Scientist: The target is the transcription modulator YdgT, from the Tenebrionibacter/Tenebrionicola group.

Target sequence: MTVLDYLLKFRKVNTLESLEKLFDRLNYSLTNTNDIINMYRAADHRRAELVSGGRLFDPGQVPKSIWRYVQ

Starting minibinder: NISFELKKNFRVLAKMLIELAKEVMPPEEAKSLEKSLKAYEDGLGKDSPEDFRAAYEFLKAAIEMIKDKISPEELRILERALKKFKKYIERLQ

Co-folded model of the target and the binder:
Amino acid sequence: MTVLDYLLKFRKVNTLESLEKLFDRLNYSLTNTNDIINMYRAADHRRAELVSGGRLFDPGQVPKSIWRYVQ
Amino acid sequence: NISFELKKNFRVLAKMLIELAKEVMPPEEAKSLEKSLKAYEDGLGKDSPEDFRAAYEFLKAAIEMIKDKISPEELRILERALKKFKKYIERLQ
Repeated sequence: MTVLDYLLKFRKVNTLESLEKLFDRLNYSLTNTNDIINMYRAADHRRAELVSGGRLFDPGQVPKSIWRYVQ
Repeated sequence: NISFELKKNFRVLAKMLIELAKEVMPPEEAKSLEKSLKAYEDGLGKDSPEDFRAAYEFLKAAIEMIKDKISPEELRILERALKKFKKYIERLQ
């Protein structure tokens, strides 16, 4: 499962709280290392979207200034 | 099973570190880091809390080694994975 596949899953939730719950569930349930890494990358991208008021960004297109708000 | 989760989360963090090291370090240094991470992974088979704690300290040191050579975005992902690993360490008995 790719980074984009996980991003589409994460885009179904709309708060940081719900995102972190889904992230923890996936981290516990997944066993394939590459899938987990892709999931981490997608979750981080979705965190950036949510701190931007839910604005969607293509992969690699999150403005540098946004990342200062991601924890 | 905490030991299972620790081994799984170690593999995730180790693979992220190895991939980044190959991009930002001389090949011989990246290979040396890879060998060390695999040695720590192999040492986790006994489910020893002390071996898990030593692996945690090595992961911290490996991140420190490369943090100035990678992007803040990449570093954030590594630190998040390390934090997840640490939370499982805190649950050891």

Colleague: Every structure and binding outcome here is a computed prediction, not a measurement.

Scientist: In the binder's first helix, N9 hydrogen-bonds to target N27. Is N9R likely to strengthen binding?

Colleague: No, it is predicted to weaken it. Arginine only grazes target N27 and Y40, and binder R80 trades its salt bridge to target D44 for one to E20. Those lost contacts may contribute.

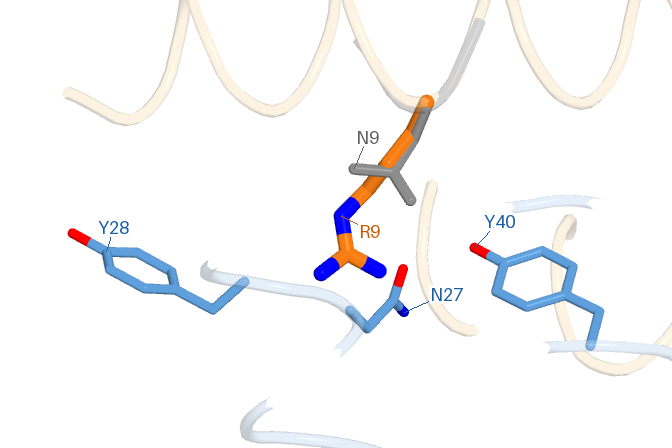
N9R near target N27, Y28 and Y40, with the old side chain gray, the new one orange and target residues blue. The close-ups each come from a single predicted structure, whose polar contacts are dashed; the text counts only contacts that most of the models share.

Scientist: Next come V12K, R76L and R80D. V12 rests against target T33 and I36. In the fourth helix, both arginines pair with target D44, and R76 also contacts W67 and V70. Which way does binding move?

Colleague: Sharply downward in the prediction, with no reliable placement of the binder. Putting lysine against a partly nonpolar patch and aspartate near acidic D44 could both hurt, but their effects can't be separated.

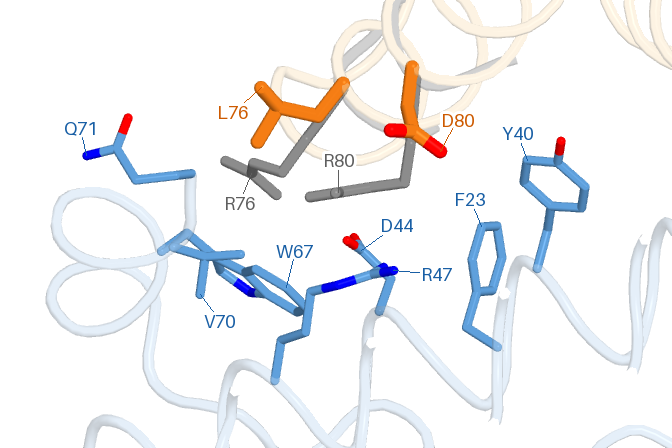
R80D and R76L laid onto the parent's pose, near target D44, R47 and W67.

Scientist: Should R76Q alone go into affinity maturation? Besides pairing with target D44, R76 hydrogen-bonds to the W67 backbone.

Colleague: No, it seems to undermine predicted binding. Glutamine touches target V70 and bonds to its backbone, but loses D44 and W67. It probably offers too little nonpolar surface to compensate.

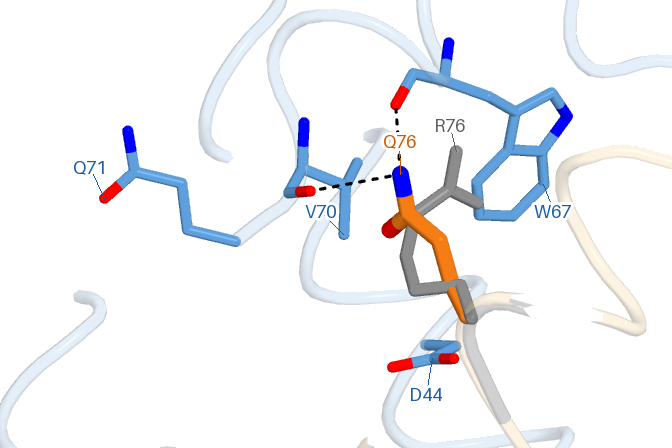
R76Q beside target D44, W67 and V70.

Scientist: Binder E5, in the first helix, lies against target Y28. Is E5R likely to help?

Colleague: No, modelled binding is much weaker. Arginine keeps that contact and adds a hydrogen bond to the Y28 backbone, while binder E73 loses its bond to target W67. The charge reversal may matter, but the contacts don't explain so large a drop.

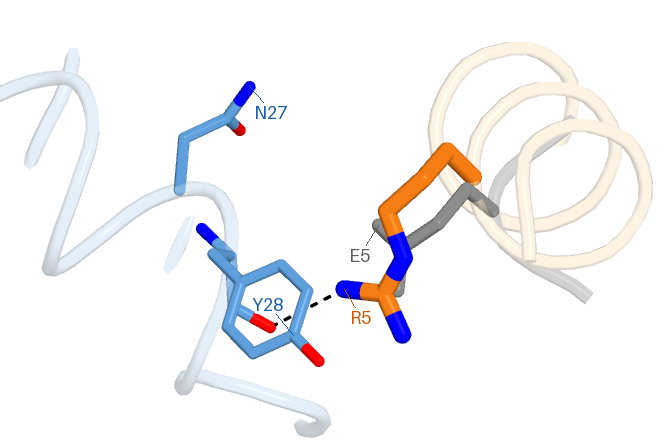
R5 replacing E5 beside target N27 and Y28.

Scientist: What direction do M16W and R80E take together? M16 touches target I37, while R80 pairs with D44 and bonds to the Q71 backbone.

Colleague: Predicted binding deteriorates greatly, and no dependable pose emerges. Tryptophan may be too bulky, and glutamate could repel D44.

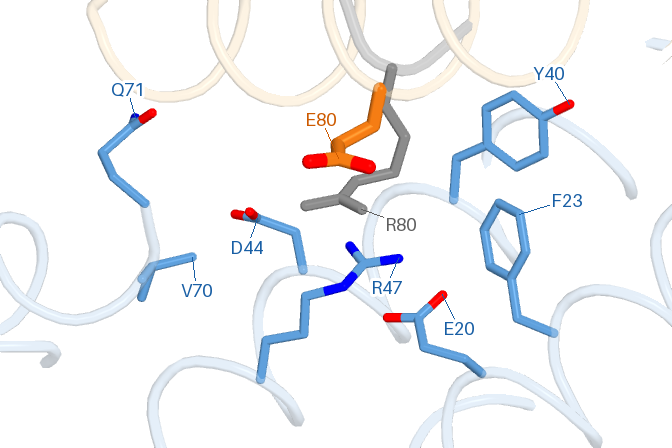
R80E near target D44, R47 and Q71.

Scientist: Are F4I, R76Y and A81V worth advancing? F4 brushes target T31, R76 spans D44, W67 and V70, and A81 meets Y40.

Colleague: No, they are expected to undermine binding badly. Isoleucine makes no lasting contact, tyrosine keeps only W67, and valine still meets Y40. The first helix loses hydrogen bonds to target N27 and Y28, so the larger residues on the fourth may disturb how the binder sits.

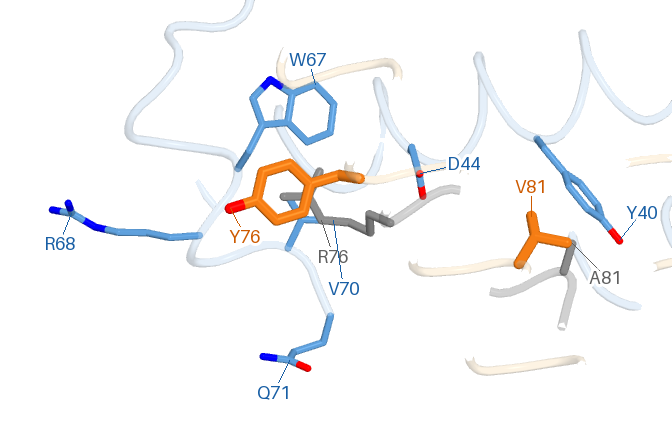
R76Y and A81V near target Y40, D44 and W67.

Scientist: Would M16I, R76M and K84A strengthen binding? M16 meets target I37, R76 pairs with D44, and K84, on the fourth helix, pairs with D24.

Colleague: No, the prediction is far weaker. Isoleucine retains I37, and methionine lies along target D44, W67 and V70. Both salt bridges vanish, as does binder N9's bond to target N27, and the combined loss may be too much.

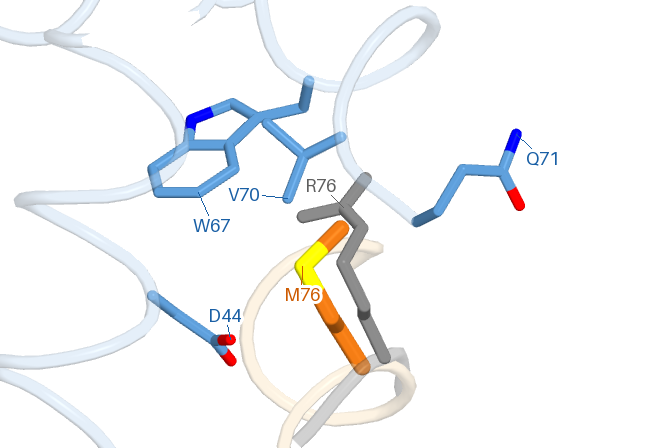
R76M beside target D44, W67 and V70.

Scientist: Now pair M16I with R11K. Binder M16 contacts target I37, and R11 just skims T33. Up or down?

Colleague: Down, as modelled. Isoleucine reaches target I36, I37 and Y40, while lysine has no stable contact. Binder K8 loses its hold on target N27 and I36, and binder K15 leaves I37. The first helix may be shifting, though neither replacement can be singled out.

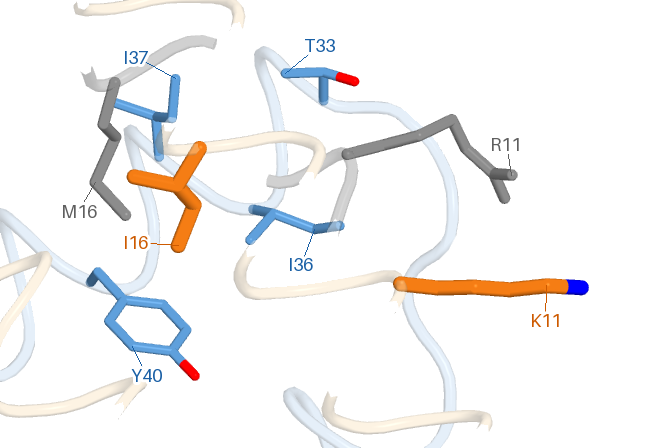
M16I and R11K near target T33, I36, I37 and Y40.

Scientist: Should K8H, E73Q and K84H go forward? K8 hydrogen-bonds to the backbone of target N27, Y28 and L30, E73 bonds to W67, and K84 pairs with D24.

Colleague: No, they lower predicted binding. Of those bonds, H8 keeps only the one to N27. Q73 merely touches W67, and H84 rests against target F23 without the salt bridge. Histidine probably can't match lysine's reach and charge, which suit a cluster of backbone carbonyls.

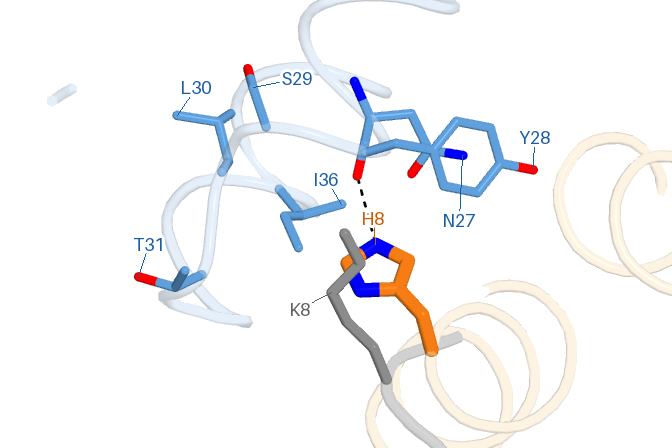
K8H beside target N27, Y28 and L30.

Scientist: Binder R80 and K84 pair with target D44 and D24, respectively. Are R80S and K84I likely to tighten binding?

Colleague: No, they probably loosen it, going by the prediction. Serine makes no persistent contact, and isoleucine settles against target F23 and Y40. That packing, even with a new salt bridge from binder E74 to target R41, apparently doesn't repay the lost pairings.

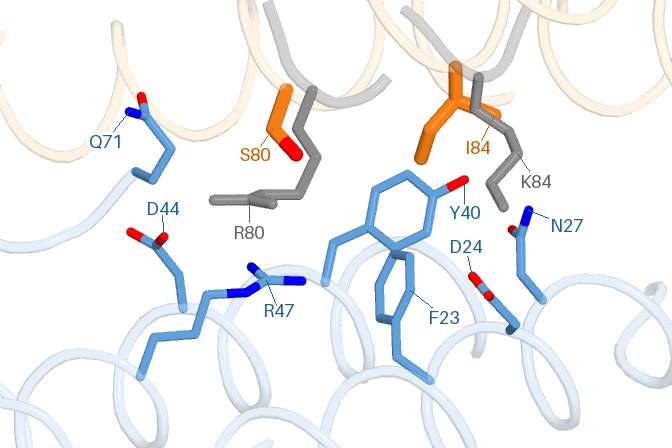
R80S and K84I near target F23, D24, Y40 and D44.

Scientist: And the direction for K8Y with V12F? K8 holds the target backbone around Y28, and V12 sits against T33 and I36.

Colleague: Steeply downward in the model. The binder shifts, with tyrosine bonding to target D24 and phenylalanine meeting F23 and Y40. Binder K15 and M16 both leave target I37. The rings probably don't fit the original arrangement.

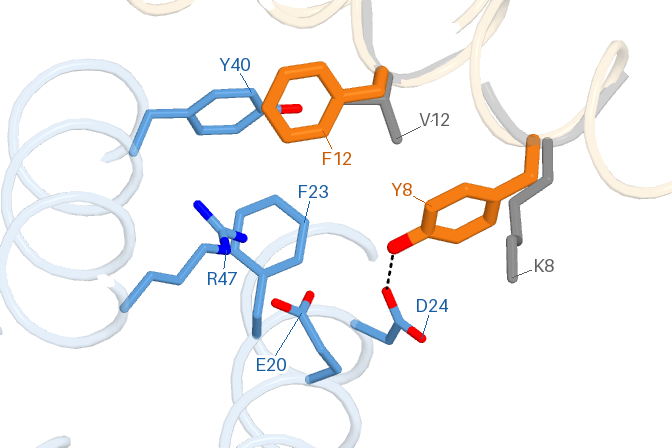
K8Y and V12F near target F23, D24 and Y40, with the old binder laid onto the new pose.

Scientist: Do E5Q, N9M and I77L belong in the maturation round? E5 touches target Y28, N9 bonds to N27, and I77, on the fourth helix, lies against Y40, R41 and D44.

Colleague: Yes, they boost predicted binding, and this design becomes the parent. Glutamine adds a hydrogen bond to the Y28 backbone, methionine only brushes N27 and Y40, and leucine keeps isoleucine's partners. Binder E74 gains a salt bridge to target R41, while R76 loses its own to D44. Leucine may seat the helix better, but no one replacement can take the credit.

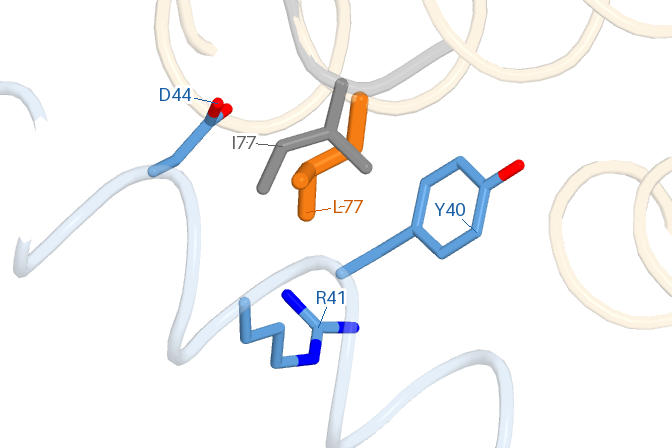
I77L against target Y40, R41 and D44.

Scientist: On this parent, F4 touches target T31, L77 meets Y40, R41 and D44, and R80 pairs with D44. Are F4W, L77T and R80E likely to improve binding?

Colleague: No, computed binding falls a long way, and the binder moves. Tryptophan and glutamate make only glancing contacts, threonine loses D44, and binder Q5 loses its backbone bond to target Y28. An acid at position 80, facing D44, is again a plausible cause.

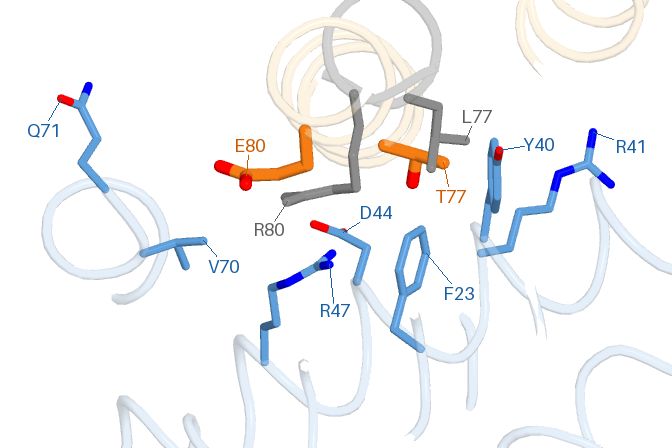
R80E and L77T near target Y40, R41, D44 and R47.

Scientist: Binder R11 still only skims target T33. Which way does R11K go by itself?

Colleague: Predicted binding declines. Lysine skims T33 too, and elsewhere binder L77 loses target D44 while F4 and R80 gain contacts. Those changes don't explain the result, but it suggests R11K could have contributed to the earlier drop with M16I.

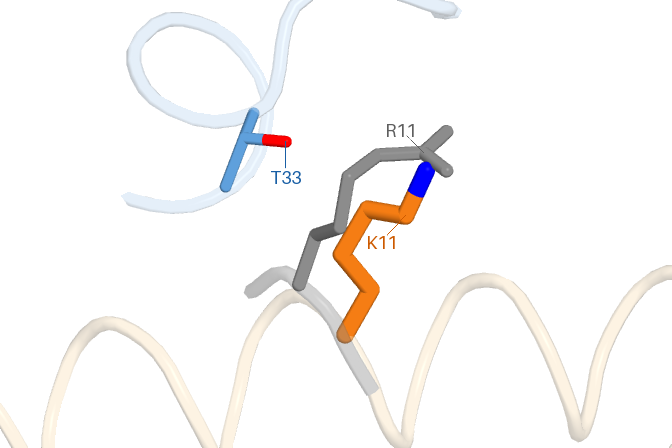
R11K near target T33.

Scientist: Should we advance K8Y with L77S? K8 bonds to the target backbone at N27, Y28 and L30, and L77 covers Y40, R41 and D44.

Colleague: No, expected binding is far poorer, with no trustworthy pose. Tyrosine can't reproduce lysine's bonding, and serine removes most of leucine's nonpolar surface, so both helices may lose their grip.

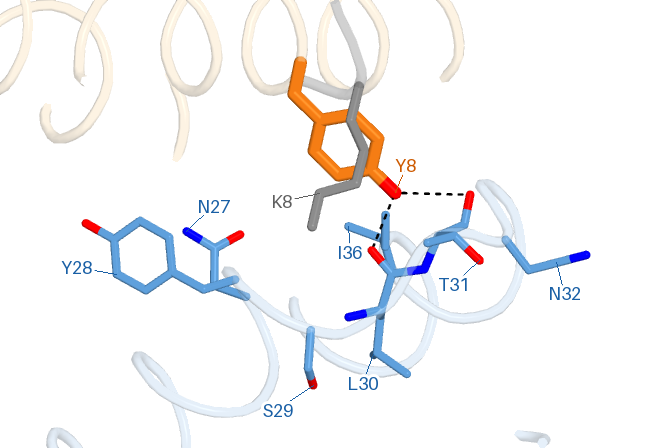
K8Y near target N27, Y28, L30 and I36.

Scientist: Could R11K, R76N and L77M strengthen binding? R11 is near target T33, R76 now lies against D44 and W67, and L77 against Y40, R41 and D44.

Colleague: No, they weaken it in the prediction. Lysine stays marginal. Asparagine bonds to D44 and keeps W67, while methionine keeps Y40 and R41 and bonds to D44 through its own backbone. Binder E74 loses its bridge to target R41. Since R11K is unfavorable alone, the other replacements are hard to judge.

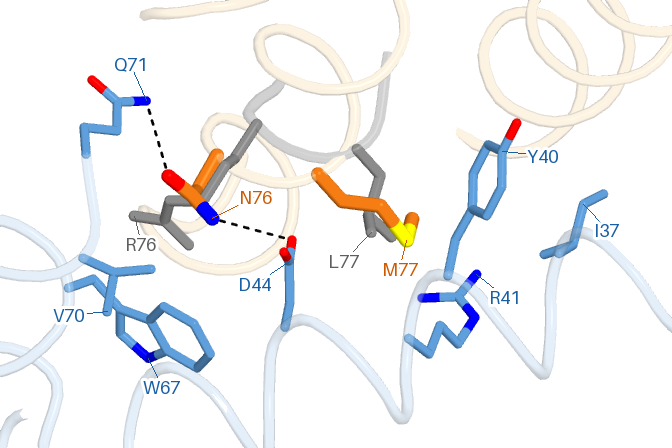
L77M and R76N near target Y40, R41, D44 and W67.

Scientist: Late in the fourth helix, K87 has no regular target contact, and Y88 grazes target N27 and Y28. What direction do K87E and Y88I give?

Colleague: Upward: modelled binding improves, and both enter the new parent. Neither new residue holds a contact with the target, so the contacts offer no explanation. An effect on the binder's own helix or overall charge is possible.

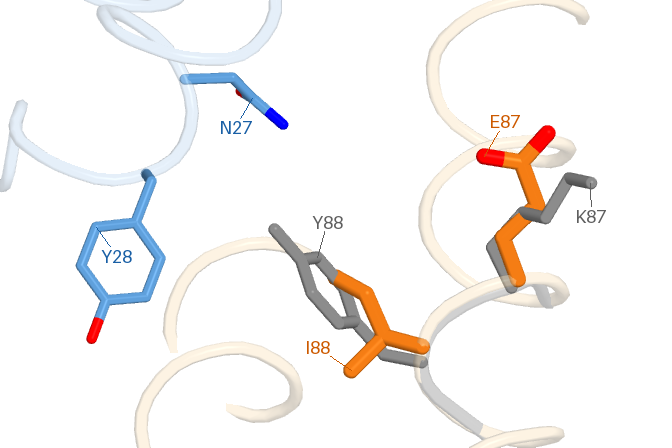
Y88I and K87E near target N27 and Y28.

Scientist: In this parent, R76 rests against target W67 and bonds to its backbone. Should R76I go into maturation?

Colleague: Yes, it raises predicted binding and is carried forward. Isoleucine nestles against target W67 and V70. Binder M16 and A81 gain contact with target Y40, and R80 with F23, though L77 loses D44. A compact hydrophobic residue probably suits this spot, especially as the arginine had already lost its salt bridge. Leucine, methionine and tyrosine appeared here only alongside other replacements on the starting design, so they aren't a fair comparison.

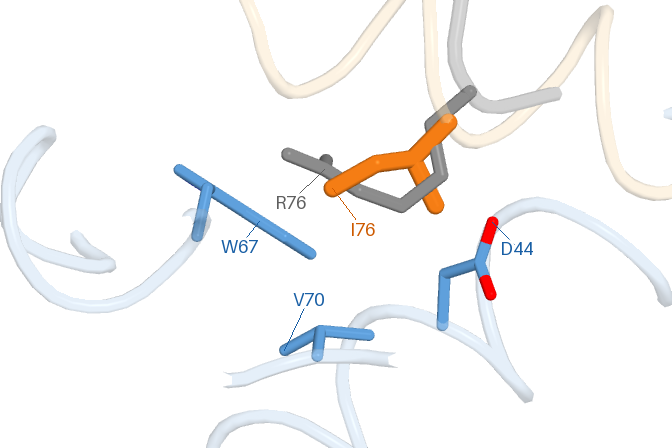
R76I beside target D44, W67 and V70.

Scientist: Which design comes out best overall?

Colleague: That one, carrying E5Q, N9M, R76I, I77L, K87E and Y88I. Its interface is confidently modelled, and it is predicted to bind far better than the starting design.

Final sequence: NISFQLKKMFRVLAKMLIELAKEVMPPEEAKSLEKSLKAYEDGLGKDSPEDFRAAYEFLKAAIEMIKDKISPEELILLERALKKFKEIIERLQ

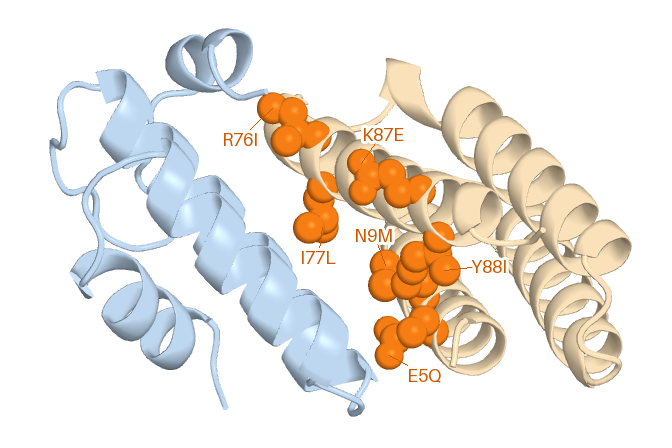
The final complex, with the target pale blue, the binder pale orange and side chains that differ from the start as orange spheres.

Scientist: What does this target want from a binder?

Colleague: The predictions favor an interface built on the first and fourth helices. On the first, they favor lysine at 8 for the target backbone at N27, Y28 and L30, with neutral glutamine at 5 bonding to Y28. Modest nonpolar residues, V12 and M16, cover target T33, I36, I37 and Y40. Arginine is preferred over lysine at 11, for unclear reasons.

On the fourth helix, they favor isoleucine at 76 against target W67 and V70, and leucine at 77 against Y40 and R41, with little A81 also meeting Y40. Complementary charges surround these: binder R80 with target D44, K84 with D24, and E74 with R41.

They disfavor arginine at 5 or 9, and glutamine at 76. Designs with an acid at 80, rings at 8 or 12, small polar residues at 77, or no lysine at 84 also fare worse, although that evidence comes from combined replacements.